An exposed protein surface of strands and helices poses a chemical problem of balance: a binder must cover nonpolar side chains while finding partners for the charges and backbone groups that it withdraws from water. The surface studied here belonged to an endonuclease from candidate phyla bacteria, possibly a single domain of it, and the binder was a 126-residue nanobody. All structures and outcomes were computed from models of the interface, and none was measured.

The target sequence was: MYYVYILRSGSNNKYYIGYTSDLNQRIKSHNSGRNKSTKVGIPWKVVHNEQFEDKKSAWLREKQIKDYKGGEAFKKLINGGVA

The starting nanobody sequence was: EVQLLESGGGLVQAGDSLRLSCAASGRTFSIQLEGWFRQAPGKEREFVAAILSGGTITYYADSVKGRFTISRDNAKNTVYLQMNSLKPEDTAIYYCAAAREYYPDLVYKASEYDYWGQGTQVTVSS

A model of the two together, with the target as the first chain:
Amino acid sequence: MYYVYILRSGSNNKYYIGYTSDLNQRIKSHNSGRNKSTKVGIPWKVVHNEQFEDKKSAWLREKQIKDYKGGEAFKKLINGGVA
Amino acid sequence: EVQLLESGGGLVQAGDSLRLSCAASGRTFSIQLEGWFRQAPGKEREFVAAILSGGTITYYADSVKGRFTISRDNAKNTVYLQMNSLKPEDTAIYYCAAAREYYPDLVYKASEYDYWGQGTQVTVSS
Repeated sequence: MYYVYILRSGSNNKYYIGYTSDLNQRIKSHNSGRNKSTKVGIPWKVVHNEQFEDKKSAWLREKQIKDYKGGEAFKKLINGGVA
Repeated sequence: EVQLLESGGGLVQAGDSLRLSCAASGRTFSIQLEGWFRQAPGKEREFVAAILSGGTITYYADSVKGRFTISRDNAKNTVYLQMNSLKPEDTAIYYCAAAREYYPDLVYKASEYDYWGQGTQVTVSS
């Protein structure tokens, strides 16, 4: 199983988009300060996740979400379908 | 904007099984985490189980592992708690709860949940 996830920083309100095969371990890693790109934003809260059976589907979905560039499609996704 | 309604509580004997349901309505697509808490008389509300809305990841309190199973029917927006091998110590009001966002390490904390049902009584007699 693979997961596409969106985190929101509790310290700077920025978002991080990623995918992983182990969601809980990955979020723990972000919140432990072991990842340069997310270190300054600790603590991170999960605000969205999607499950996929294969890695390619998760990778394509993560790319699609990143391509929203924080626009209306992104806001709709993290607000549960409300733009 | 989200309403939760529990059902399935009742009086059973020790060793019996019971299935609780939590039907969600309203803006349910914003829910990322759903769970069950319980409160026995004179005690604080305690965590029982939780499930991610987008997947199959589950969490259980140690006291219910192996006996209780949380599951979700996405088509019905309903979460279930299957309770097997019930004990008198399981007697409590069971509350359904839901969260729009969460910290994975804090899913057992009632303060992480945004929406609550009114509860359903489960009584297990010896």

Residues were numbered sequentially along each chain, without an antibody numbering scheme. In the starting model, the binder's CDR1 reached the target's C-terminal tail and the strand bearing Val47. CDR2 lay against target Tyr3, Leu23 and Asn24, while CDR3 ran along target Pro43 to Val47 and touched the helix at Ile27.

Applied to the starting design, p.Tyr102Arg was predicted to disfavor binding. In CDR3, Tyr102 had packed against target Val46 and shared a main-chain hydrogen bond with it. The mutant could not be placed reliably, which suggested that a flexible cation was a poor substitute for a ring on this nonpolar residue.

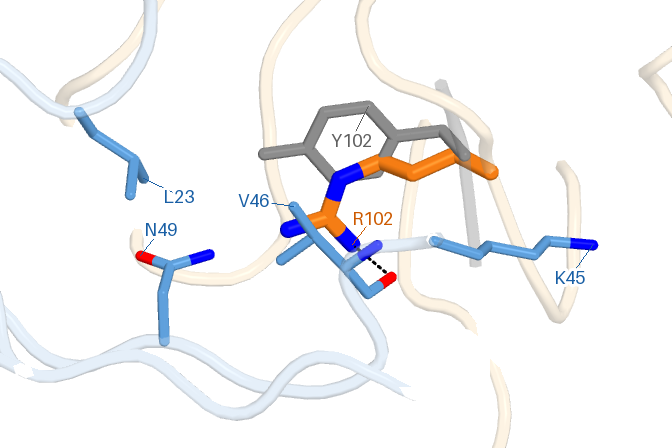
The p.Tyr102Arg mutation near target Lys45, Val46 and Asn49, with the old side chain gray, the new one orange and the target's residues blue. Each close-up shows one of several predicted models, with close polar atoms joined by dashes; the text counts only contacts that most of the models share.

The complex between the target and the p.Phe29Ser mutant was predicted to be about as tight as the starting complex. Phe29, in CDR1, had rested on Gly80 and Gly81 of the target's tail. Serine kept contact with Gly80 and hydrogen-bonded to its backbone, perhaps offsetting the lost ring. The mutation was not retained.

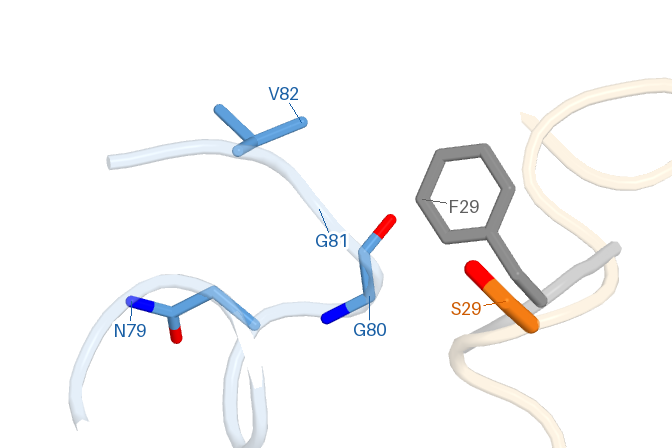
The p.Phe29Ser mutation beside target Gly80 and Gly81.

The computed effect of p.Tyr102Phe on binding, again judged against the starting design, was neutral. Phenylalanine preserved both the packing and the backbone hydrogen bond with target Val46, so the hydroxyl appeared dispensable in this background. Tyrosine was kept.

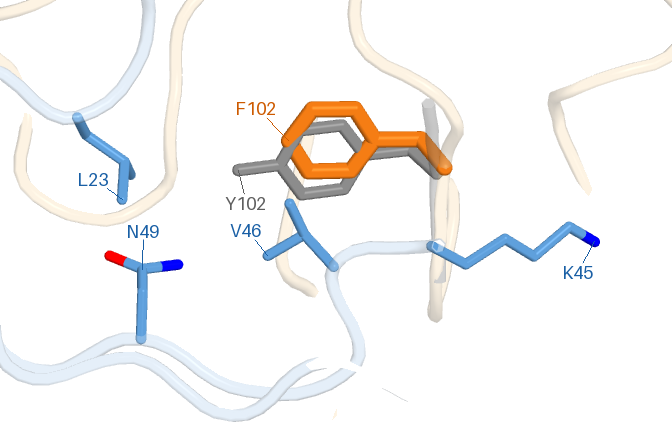
The p.Tyr102Phe mutation with target Lys45, Val46 and Asn49.

Applied to the starting design, p.Phe29Leu + p.Gly55Ala was predicted to favor binding. Leucine still covered target Gly80, although it no longer reached Gly81. In CDR2, Gly55 had only grazed target Gln51, whereas alanine packed against both Gln51 and Tyr3. The added methyl offered a plausible explanation, but this mutant could not separate the two mutations. Both were carried forward in what became the best design so far.

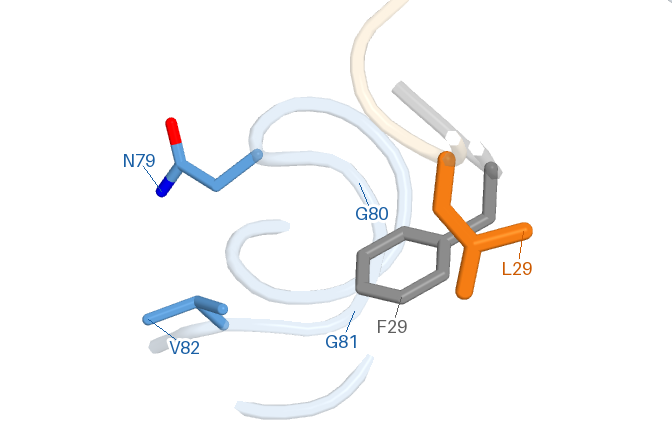
The p.Phe29Leu mutation beside target Asn79 to Val82.

The p.Ala55Gln mutant was expected to bind less tightly than the best design so far. The fit of alanine against target Tyr3 and Gln51 gave way to an uncertain pose, possibly because a space suited to a methyl could not accept a longer, polar side chain.

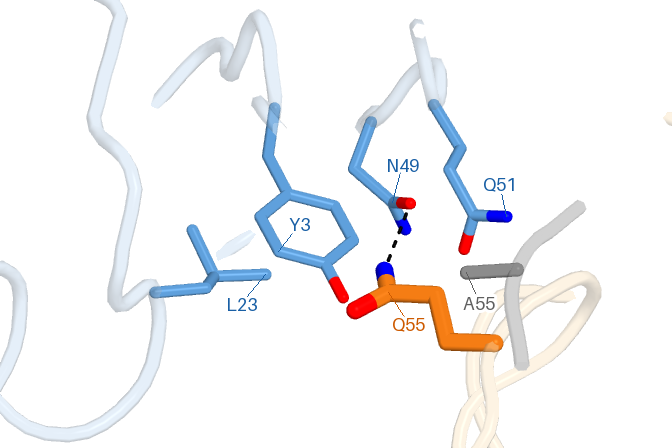
The p.Ala55Gln mutation near target Tyr3 and Gln51.

The predicted effect of p.Tyr102Asn + p.Asp105Thr on binding, judged against the best design so far, was a large reduction. Tyr102 had lain on target Val46, while Asp105, also in CDR3, had only brushed target Lys28. No dependable pose emerged. Losing the ring would fit the earlier results at position 102, although removing an acid near a lysine may also have contributed.

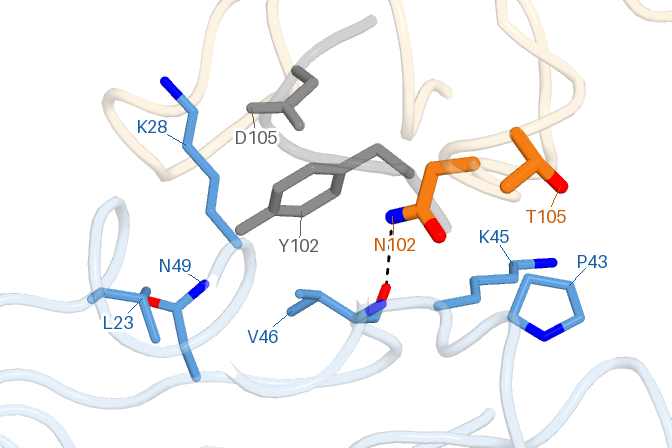
The p.Tyr102Asn + p.Asp105Thr mutations with target Lys28, Val46 and Asn49.

Applied to the best design so far, p.Pro104Gly was predicted to disfavor binding strongly. The CDR3 proline had bridged Ile27 on the target's helix and Val46 on its strand, and the mutant found no settled position. Glycine removes a nonpolar ring and frees the backbone, so both packing and loop shape may have suffered.

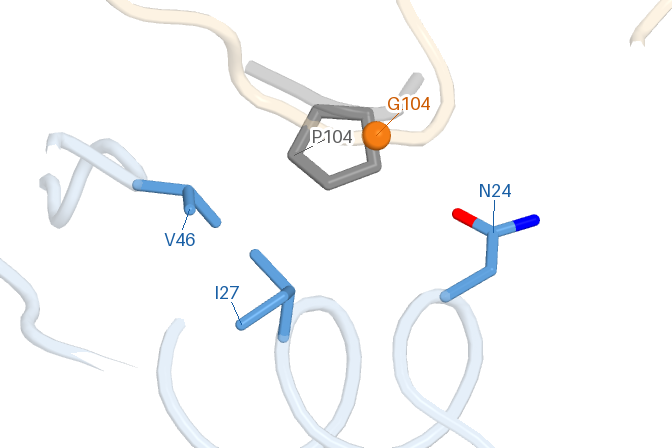
The p.Pro104Gly mutation near target Asn24, Ile27 and Val46.

The p.Leu52Glu + p.Tyr103Trp mutant was modelled as binding far less tightly than the best design so far. Binder Leu52 had made marginal contact with target Leu23 and Asn49, and binder Tyr103 had lain across target Pro43, Trp44 and Lys45. The new pose was unreliable. Either a charge beside Leu23 or a bulkier ring in CDR3 could have been responsible.

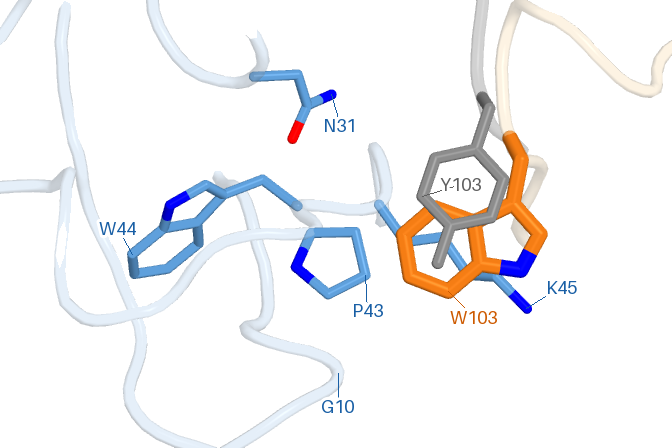
The p.Tyr103Trp mutation near target Asn31, Pro43, Trp44 and Lys45.

The computed effect of p.Ala55Gly + p.Glu101Ser, judged against the best design so far, was neutral. Glycine gave up the packing on target Tyr3 and scarcely met Gln51. In CDR3, serine replaced the salt bridges from Glu101 to target Arg8 and Lys45 with a hydrogen bond to Lys45, while still packing on Lys45 and Val47. Elsewhere, binder Gln32 gained a hydrogen bond to target Asn49, and binder Thr56 exchanged its backbone bond to target Gln51 for a bond to Tyr3. Gains may have balanced losses, and neither mutation was kept.

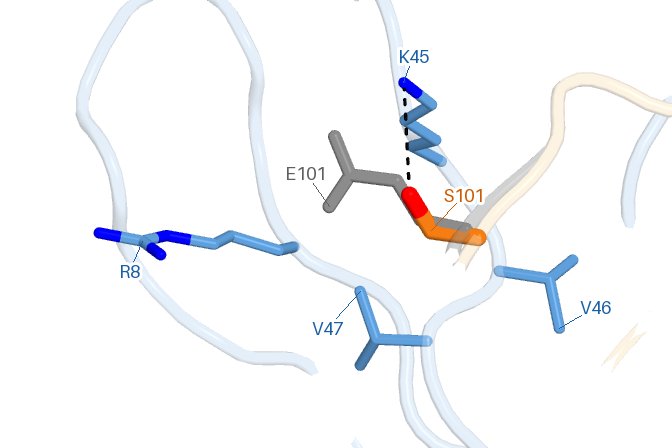
The p.Glu101Ser mutation with target Arg8, Lys45 and Val47.

Applied to the best design so far, p.Glu101Trp was expected to disfavor binding strongly. Glutamate had paired with target Arg8 and Lys45, and the mutant yielded no trustworthy pose. Since serine had been tolerated in the double mutant, the bulk of the indole seemed a likelier cause than the lost charge alone.

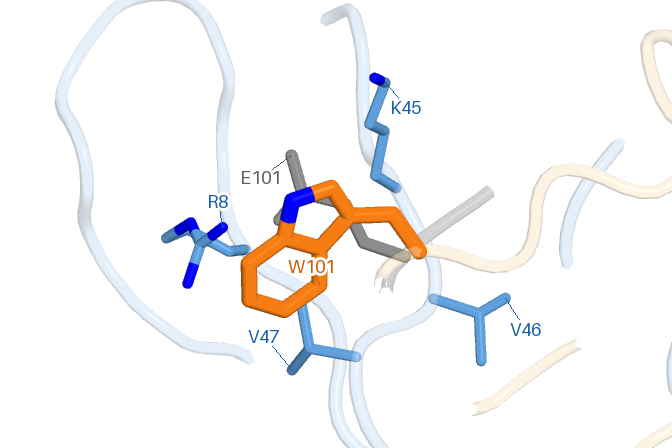
The p.Glu101Trp mutant laid onto the earlier design's pose, with target Arg8, Lys45 and Val47.

The complex between the target and the p.Tyr103Asp mutant was predicted to be far tighter than that of the best design so far. Aspartate abandoned the tyrosine's packing on target Pro43, Trp44 and Lys45 and hydrogen-bonded to Asn31 on the target's helix. Binder Pro104 shifted its packing from target Val46 to Asn24, and binder Glu101 lost its salt bridge to target Lys45 and its contact with Val47. A short acceptor may have seated the loop better against the helix, although the contacts did not fully explain so large a gain. The mutation was carried forward.

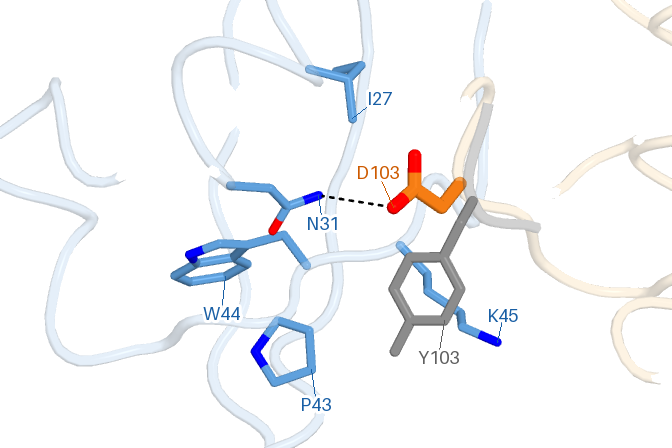
The p.Tyr103Asp mutation with target Asn31, Pro43, Trp44 and Lys45.

The predicted effect of p.Ile57Val + p.Arg100Gly, judged against the best design so far, was a large reduction in binding. Ile57, in CDR2, had packed on target Tyr3 and Leu23, whereas Arg100, in CDR3, had only skimmed target Val46 and Val47. With the pose left uncertain, a shortened hydrophobic contact could not be distinguished from a loosened CDR3 as the cause.

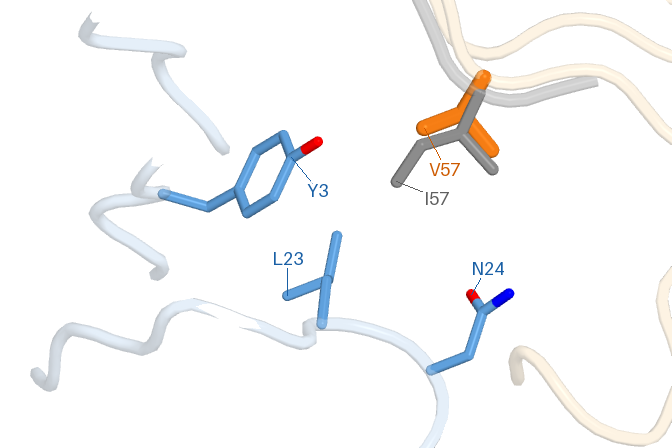
The p.Ile57Val mutation laid onto the earlier design's pose, near target Tyr3 and Leu23.

Applied to the best design so far, p.Leu29Ser was predicted to disfavor binding strongly. Like leucine, serine touched target Gly80, and it again added a hydrogen bond to that residue's backbone. The contacts did not explain the loss. Serine had matched phenylalanine in the starting design, so leucine may have suited this position better than either, or the background may have mattered.

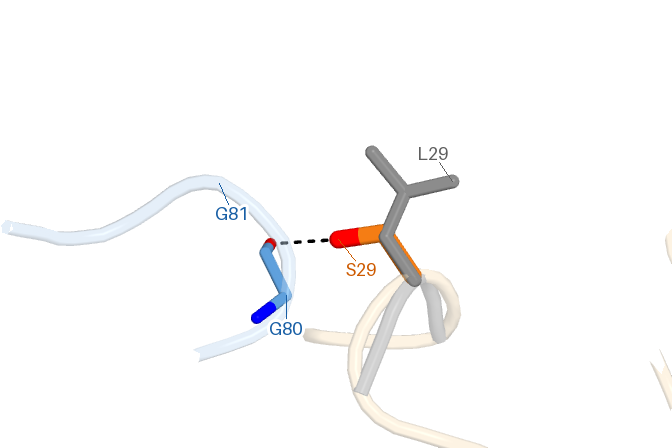
The p.Leu29Ser mutation beside target Gly80 and Gly81.

The p.Ile57Thr mutant was expected to bind far less tightly than the best design so far. No well-defined pose replaced the one in which isoleucine met target Tyr3 and Leu23. Threonine is also branched, but shorter and more polar, which suggested that this patch needed the full hydrocarbon side chain.

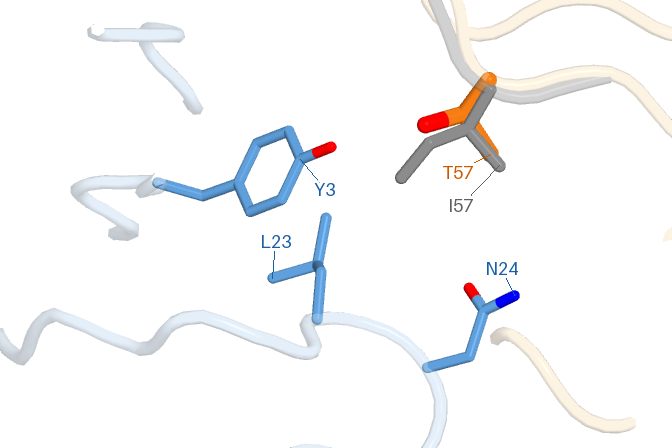
The p.Ile57Thr mutant laid onto the earlier design's pose, near target Tyr3 and Leu23.

The computed effect of p.Tyr102Asp on binding, judged against the best design so far, was a large reduction. By this stage, Tyr102 hydrogen-bonded to target Asn49 in addition to its contacts with Val46. The mutant could not be positioned with confidence. Only phenylalanine had been tolerated in place of this tyrosine, pointing to a need for an aromatic ring.

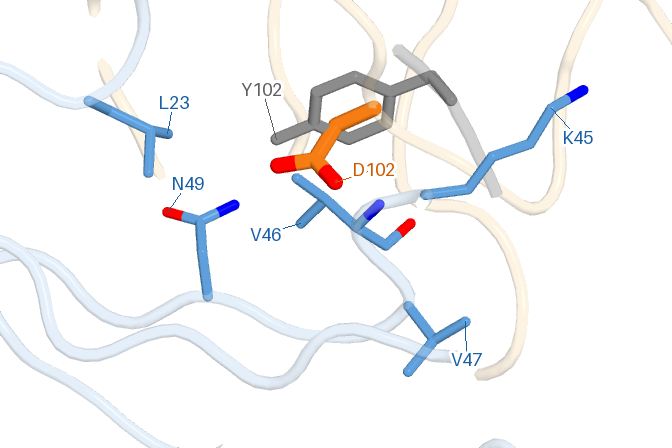
The p.Tyr102Asp mutant laid onto the earlier design's pose, with target Val46 and Asn49.

Applied to the best design so far, p.Gln32Leu was predicted to favor binding. In that design, the CDR1 glutamine had packed only on target Val47. Leucine covered both Val47 and His48, and binder Asp105 came to rest against target Lys28. A nonpolar side chain probably suited this stretch of strand better than an amide that costs energy to desolvate. The mutation was carried forward.

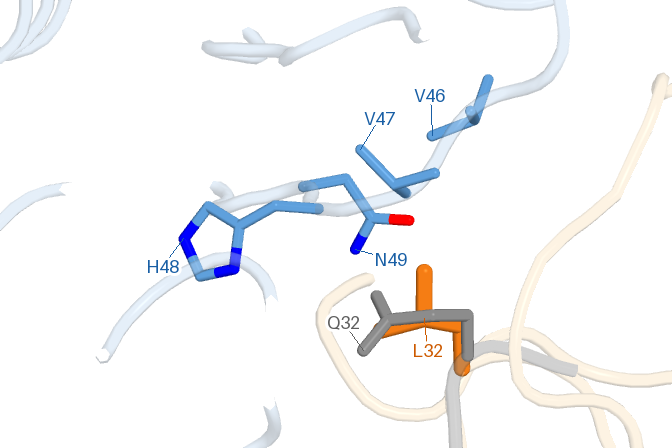
The p.Gln32Leu mutation beside target Val47 and His48.

The p.Ala55Gly mutant was modelled as binding far less tightly than the best design so far. Packing on target Tyr3 disappeared, and little contact with Gln51 remained. Binder Gly54 traded its main-chain pairing with Gln51 for a different hydrogen bond to that residue, while binder Thr56 lost its backbone bond to Gln51 and bonded to Tyr3. This reversion isolated the methyl, which appeared both to pack and to hold the turn in place. The earlier neutral result with glycine had involved a second mutation and another background.

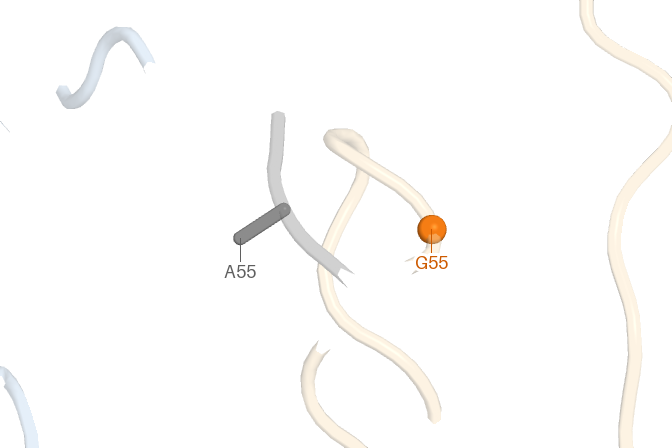
The p.Ala55Gly mutation, with the old binder laid onto the new pose and no target residue close enough to be drawn.

The predicted effect of p.Pro104Met on binding, judged against the best design so far, was a large reduction. Proline had packed on target Asn24 and Ile27, and the mutant's placement was unresolved. Because nonpolar methionine fared poorly, as glycine had, the compact shape or rigidity of proline seemed to matter more than hydrophobicity alone.

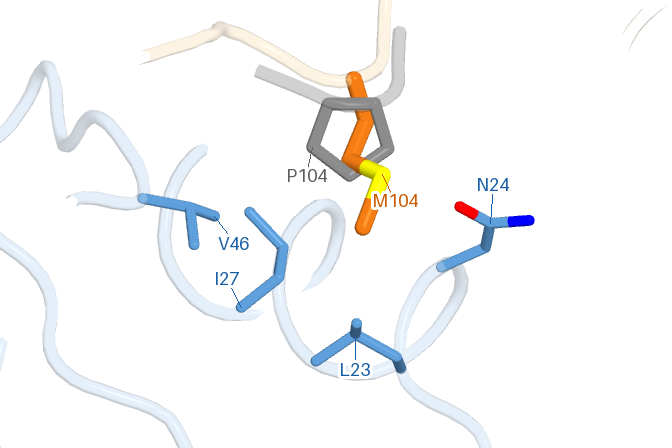
The p.Pro104Met mutation near target Asn24 and Ile27.

Applied to the best design so far, p.Tyr59His was expected to disfavor binding. The CDR2 tyrosine had packed on target Asn24 and hydrogen-bonded to it, whereas histidine hardly reached it. Binder Ala55 and Thr56 lost their packing on target Gln51, and binder Tyr102 lost its bond to target Asn49. New contacts, from binder Leu52 and Ser53 to target Asn49 and from binder Glu101 to target Val47, apparently did not compensate for the shorter ring.

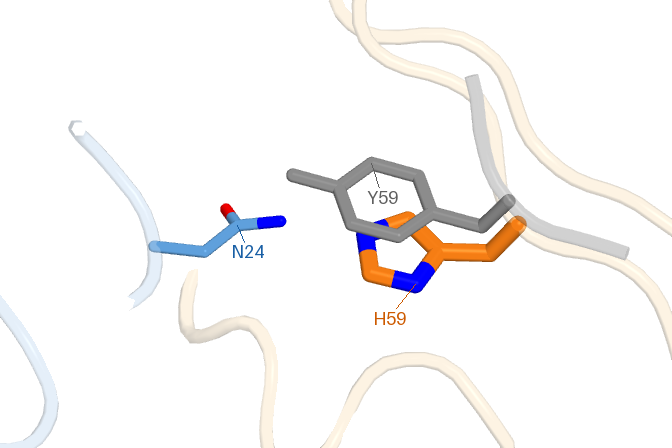
The p.Tyr59His mutation beside target Asn24.

The best design overall therefore carried p.Phe29Leu + p.Gln32Leu + p.Gly55Ala + p.Tyr103Asp. Its interface was modelled with confidence, and it was predicted to bind far better than the starting design.

Its sequence was: EVQLLESGGGLVQAGDSLRLSCAASGRTLSILLEGWFRQAPGKEREFVAAILSGATITYYADSVKGRFTISRDNAKNTVYLQMNSLKPEDTAIYYCAAAREYDPDLVYKASEYDYWGQGTQVTVSS

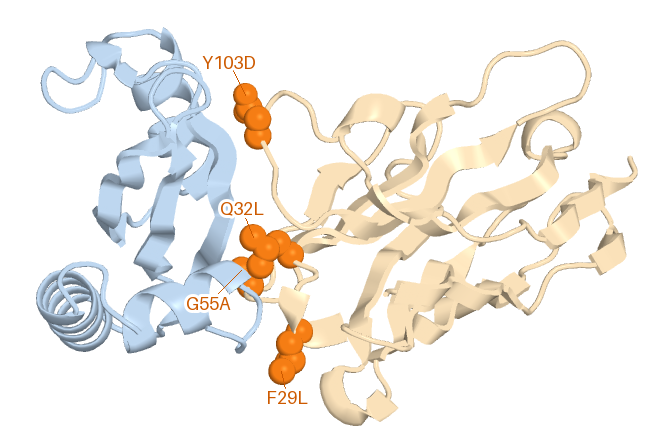
The final complex, with the target pale blue, the binder pale orange and the side chains that differ from the start as orange spheres.

Taken together, the predictions favored closely fitted nonpolar side chains: binder Leu29 on target Gly80, Leu32 on target Val47 and His48, Ala55 between target Tyr3 and Gln51, and Ile57 on target Tyr3 and Leu23. In CDR3, they favored an aromatic residue at position 102, paired by its backbone with target Val46, and proline at 104 against the target's helix. That helix was also best met by polar partners of the right length, with binder Tyr59 reaching target Asn24 and binder Asp103 reaching target Asn31. Binder Glu101 and Glu112 formed salt bridges with target Arg8 and Lys45, respectively, although neither charge was shown to be essential.

The predictions argued against small polar or charged replacements for the ring at binder position 102, arginine there, a bulky ring at 101, and glycine or methionine at 104. They likewise disfavored a shorter, polar residue at 57, a shorter ring at 59 and glutamine at 55 and, once the interface had been refined, serine at 29 or glycine at 55.